Side-chain substitutions in a minibinder against a bacterial ABC transporter ATP-binding protein

One phenylalanine stands out at this site: it projects from a target helix, and side chains from two helices of the starting binder close around it. The target is a bacterial ABC transporter ATP-binding protein, and the binder is a helical miniprotein of 67 residues. Every structure here is predicted, and every verdict on binding is computed from those models rather than measured.

Target sequence: MEILNVRGLCKRYPSFELKDVSFAMQSGTIMGFVGRNGAGKSTTLKSMLNFVHPDAGGVEFFGLDFRNHELEIKERISFTFGEVNFYPKKRIRDVTDVFRRFFRSWDETAYRCLLERFELVETKKLDELSQGMRVKYAVALSLSHGAELILLDEPTSGLDPVSRDDLLDVFRDVVAENGASILFSTQIMTDLEKCADTITYIHKGRILASTTLGEFTGAYRNVSGESARTGDDVRGLLIGCRERDGRLEALIRAENAPTAEANGLQVGAADLESIMIHLERK

Starting binder sequence: MKNLSPKEKKFILLKKIFEYQMNGYRQELKDLVEANEDLSEEEKKEIMEIIDDSQAETHDLIAEGLD

That phenylalanine is target Phe102, part of an aromatic surface that includes Phe51, Phe79, Phe81, Tyr87 and Phe99 and is dotted with charged residues such as Lys74, Lys90 and Arg101. Each round makes one substitution in the current lead, meaning the best binder up to that point.

Round 1 is p.Leu66Glu, in binder helix 4. The leucine rests against target Arg101 and Phe102, and its backbone hydrogen-bonds to Arg101. The variant is predicted to associate less readily than the starting design, which remains the lead. No reliable bound arrangement emerges, so the new contacts are unknown. Plausibly, a carboxylate is a poor neighbor for the Phe102 ring, even with an arginine nearby.

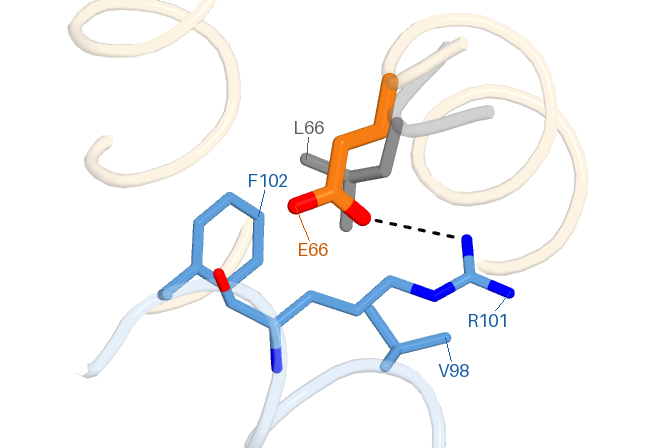
Binder p.Leu66Glu, with the old side chain in gray, the new one in orange, and target Val98, Arg101 and Phe102 in blue. Each close-up shows one of several predicted models, with close polar atoms joined by dashes; a bond that most other predictions lack is treated as absent in the text.

Round 2 is p.Tyr25Leu, in a binder loop where the tyrosine lies against target Lys46, Phe51 and Phe81. The substitution greatly helps predicted binding, and this variant becomes the current lead. Leucine keeps the Lys46 and Phe51 contacts and gives up Phe81. A smaller nonpolar group may fit this spot more comfortably, though the contacts alone do not explain the gain.

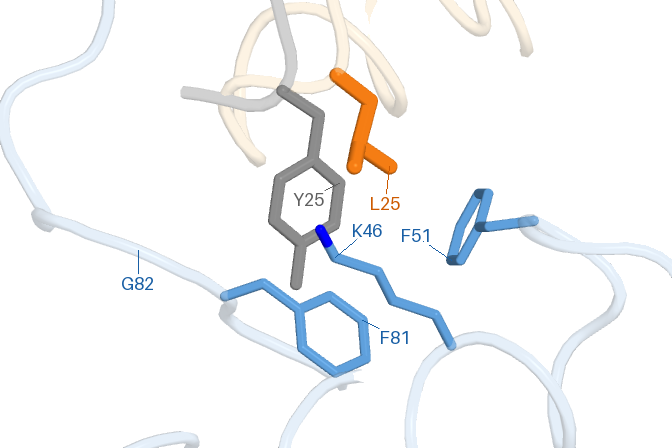
Binder p.Tyr25Leu beside target Lys46, Phe51 and Phe81.

Round 3 is p.Glu19Ala, in binder helix 1. The glutamate forms a salt bridge with target Lys74 and leans on Phe79. Predicted affinity goes sharply down, so Glu19 stays. Alanine makes no consistent target contact, and binder Met22 takes over from His59 in touching target Val95. The likely cost is losing the charge pair and the packing together, since a methyl group supplies neither here.

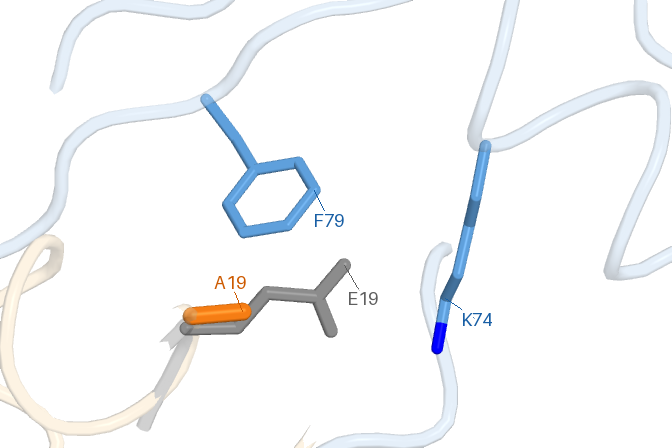
Binder p.Glu19Ala with target Lys74 and Phe79.

Round 4 is p.Gln55Asn, in helix 4. The glutamine sits against target Tyr87 and hydrogen-bonds to its backbone. With this substitution the complex is expected to form about as readily, and the lead is unchanged. Asparagine still touches Tyr87 but bonds to the backbone of target Phe86, apparently an even trade for the shorter amide.

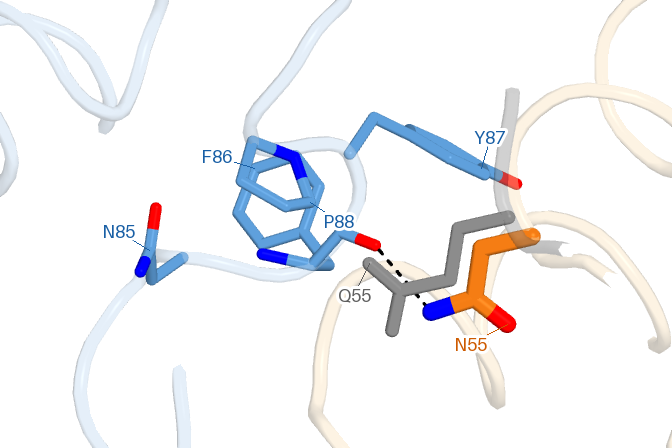
Binder p.Gln55Asn by target Asn85, Phe86, Tyr87 and Pro88.

Round 5 is p.Ala63Ser, at a helix 4 position that only grazes target Val98 and Arg101. The serine variant performs like the current lead in the predictions and is not kept. Its hydroxyl adds a hydrogen bond to Arg101, which may be worth little because both groups could otherwise bond to water.

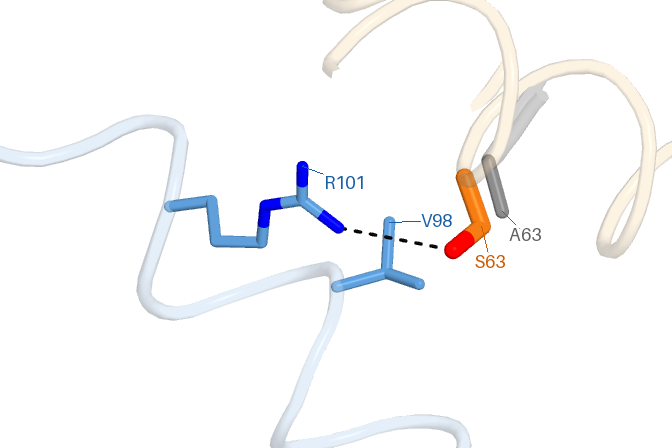
Binder p.Ala63Ser near target Val98 and Arg101.

Round 6 is p.Lys15Ile, in helix 1. The lysine runs alongside target Phe102 and hydrogen-bonds to its backbone. This variant is predicted to associate far less readily than the current lead and is dropped. Its placement on the target is too uncertain to read contacts from. Lysine offers a flexible hydrocarbon stem with a polar tip, and a short, branched isoleucine probably cannot reproduce that combination.

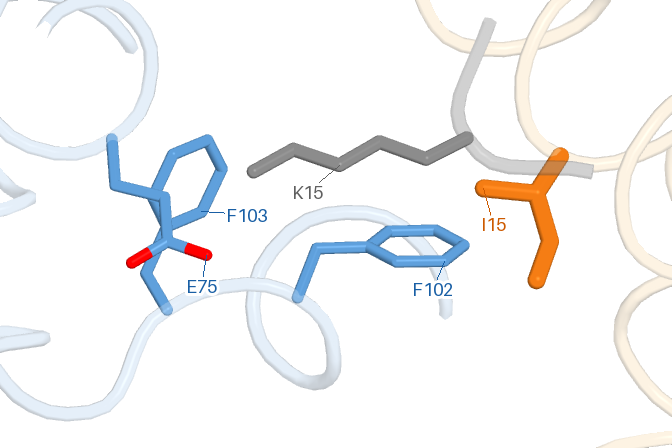
Binder p.Lys15Ile with target Glu75, Phe102 and Phe103.

Round 7 is p.Phe18Gln, also in helix 1, where the ring nestles among target Tyr87, Val98, Phe99 and Phe102. The substitution strongly helps modelled binding and is carried forward. Glutamine still touches Tyr87 and Phe102, and it hydrogen-bonds to Tyr87. Meanwhile binder Gln21 loses its own hydrogen bond to Tyr87, and binder His59 loses its packing and backbone bond with target Asp94. Tyrosine has a polar hydroxyl as well as a ring, so a slim amide may suit this spot better than a bulky phenyl group, despite the contacts surrendered.

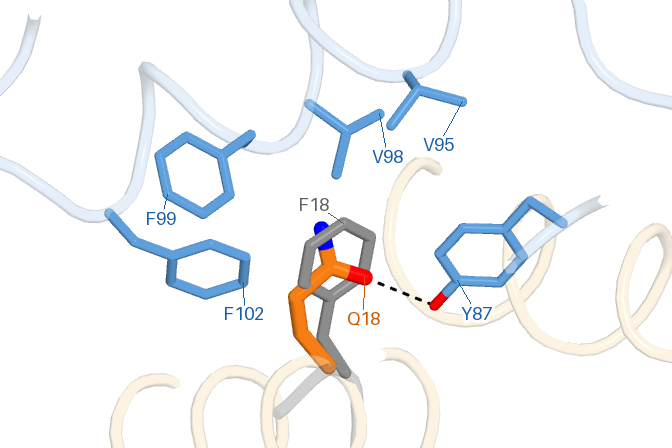
Binder p.Phe18Gln among target Tyr87, Val98, Phe99 and Phe102.

Round 8 is p.Gln21Thr, one turn along the same helix, where the glutamine now simply rests on target Tyr87. Computed affinity goes up, making this the current lead. Threonine touches the same tyrosine, so the contacts offer no clear explanation. Perhaps a shorter side chain provides the packing with less flexibility to lose on binding.

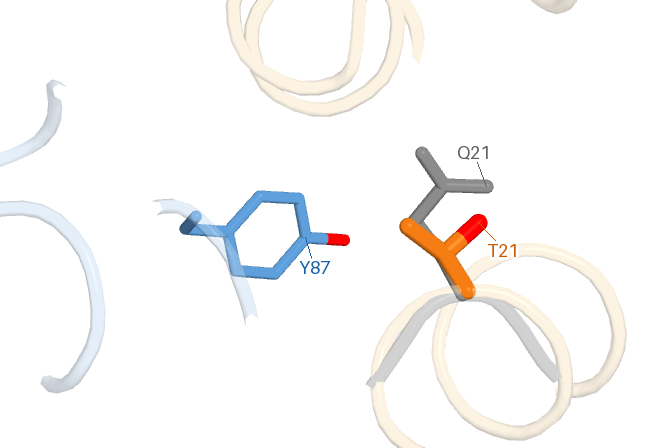
Binder p.Gln21Thr next to target Tyr87.

Round 9 is p.Lys16Arg, in helix 1, where the lysine of the current lead just brushes target Glu70. The complex is predicted to form about as readily as before, so lysine stays. Arginine does make a salt bridge with Glu70, but the cost of stripping water from the two charges may cancel the benefit.

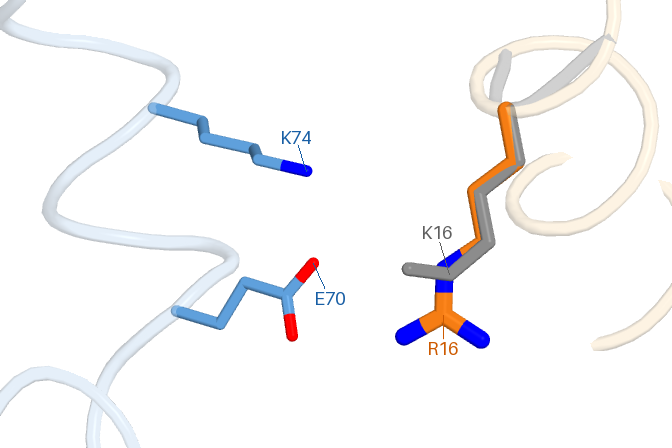
Binder p.Lys16Arg near target Glu70 and Lys74.

Round 10 is p.Leu14Lys, replacing a helix 1 leucine that presses on target Phe102. The variant underperforms the current lead in the predictions and is set aside. Lysine still reaches Phe102, but binder Ile62 loses contact with target Val98, and binder Leu66 stops packing against target Arg101. This suggests that the leucine also helps seat helix 4, a job less suited to a charged residue.

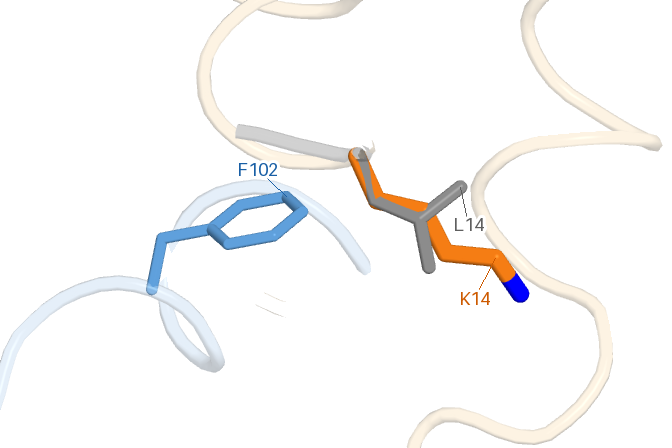
Binder p.Leu14Lys beside target Phe102.

Round 11 is p.Ile12Val, at a helix 1 position in contact with target Leu71. The variant is expected to associate about as readily as the current lead, which keeps its isoleucine. Valine also meets Leu71, so the extra carbon seems dispensable.

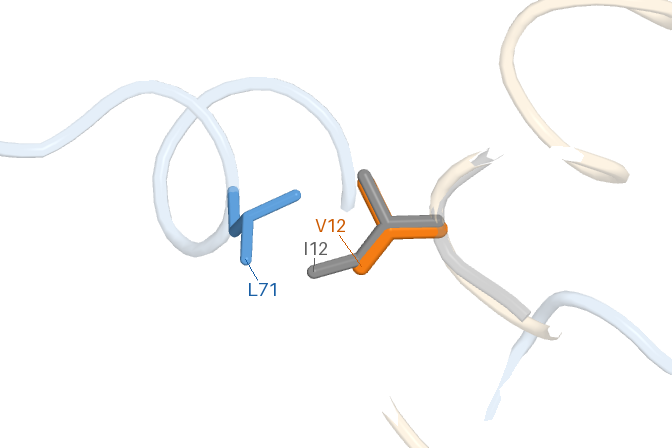
Binder p.Ile12Val with target Leu71.

Round 12 is p.Asp67Asn, at the binder's C-terminus, where aspartate forms a salt bridge with target Arg101. The substitution is essentially neutral for predicted binding and is not adopted. Asparagine hydrogen-bonds to the same arginine. The charge pair probably contributes little at a chain end, where residues tend to be mobile and hydrated.

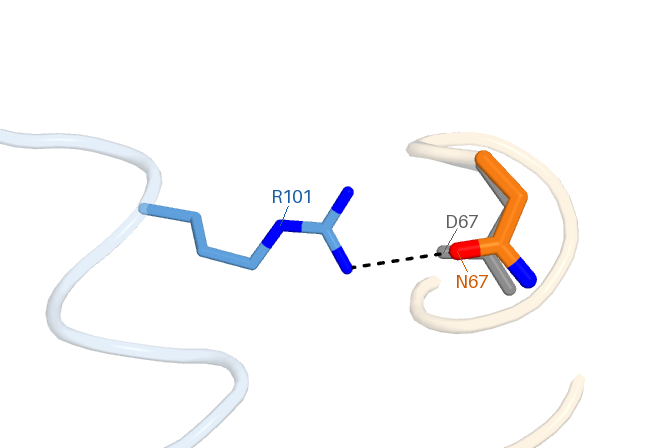
Binder p.Asp67Asn beside target Arg101.

Round 13 is p.Gln18Phe, which restores the original ring with binder Thr21 now in place. The outgoing glutamine touches target Tyr87 and Phe102 and hydrogen-bonds to Tyr87. Predicted affinity falls steeply, so Gln18 stays. The ring regains target Val98 and Phe99, the residue's backbone bonds to Tyr87, and binder His59 recovers its contacts with target Asp94. However, packing is lost between binder Glu19 and target Lys74, and between binder Ile62 and target Val98. Together with round 7, this suggests that the amide fits better whether binder position 21 holds glutamine or threonine.

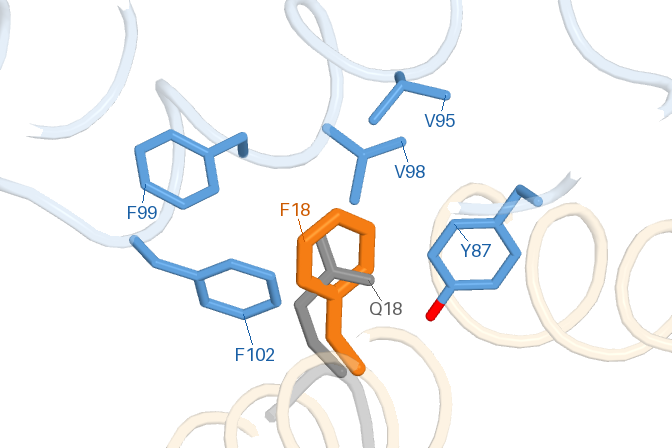
Binder p.Gln18Phe among target Tyr87, Val98, Phe99 and Phe102.

Round 14 is p.Asp67Gln, again replacing the aspartate paired with target Arg101. This binder is predicted to perform like the current lead, and aspartate is retained. Glutamine hardly reaches the arginine, which supports the idea that this side-chain contact matters little.

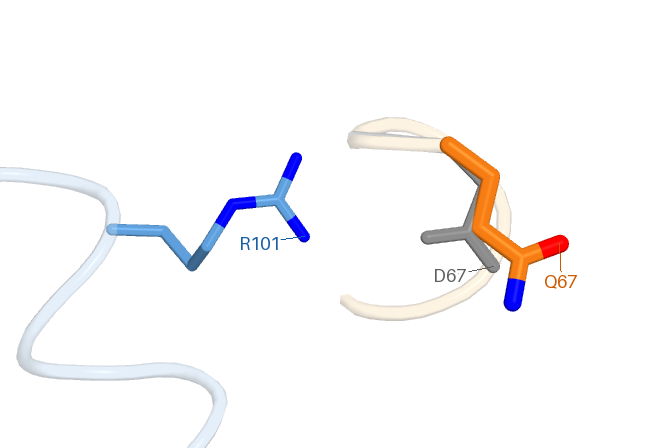
Binder p.Asp67Gln near target Arg101.

The best design overall is the one from round 8, carrying p.Tyr25Leu, p.Phe18Gln and p.Gln21Thr. It is predicted to bind far better than the starting design, and its interface is modelled with confidence.

Final binder sequence: MKNLSPKEKKFILLKKIQEYTMNGLRQELKDLVEANEDLSEEEKKEIMEIIDDSQAETHDLIAEGLD

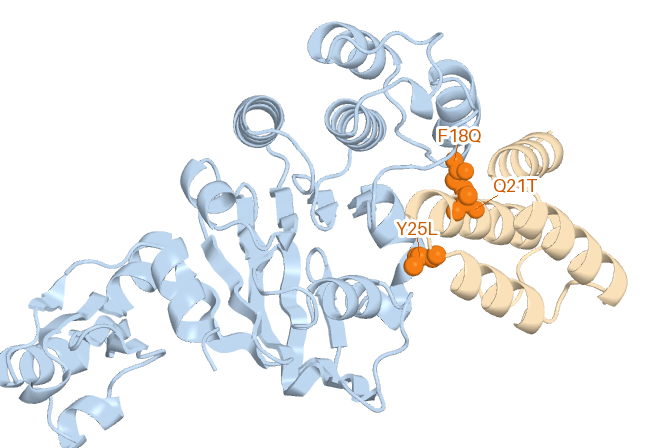
The whole final complex, with the target in pale blue, the binder in pale orange, and binder Gln18, Thr21 and Leu25 as orange spheres.

Against this target, the predictions favor nonpolar packing around Phe102, supplied by binder Phe11, Leu14, Ile62 and Leu66, along with the long side chain of Lys15. Beside target Tyr87 they favor a hydrogen-bonding glutamine at binder position 18 and a compact threonine at 21. They also prefer glutamate at 19, facing target Lys74 and Phe79, and leucine at 25, facing target Lys46 and Phe51. Binder Tyr20, Met22, Asn23, His59 and Asp60 complete the interface, but their importance is untested.

Binder positions 12, 16, 55, 63 and 67 tolerate the mild substitutions tried, with no predicted gain even where a new polar contact appears. The choices to avoid are lysine at 14, glutamate at 66, isoleucine at 15, alanine at 19, and the original aromatic rings at 18 and 25. Rich in rings as this target is, the predictions favor smaller side chains at both of those positions.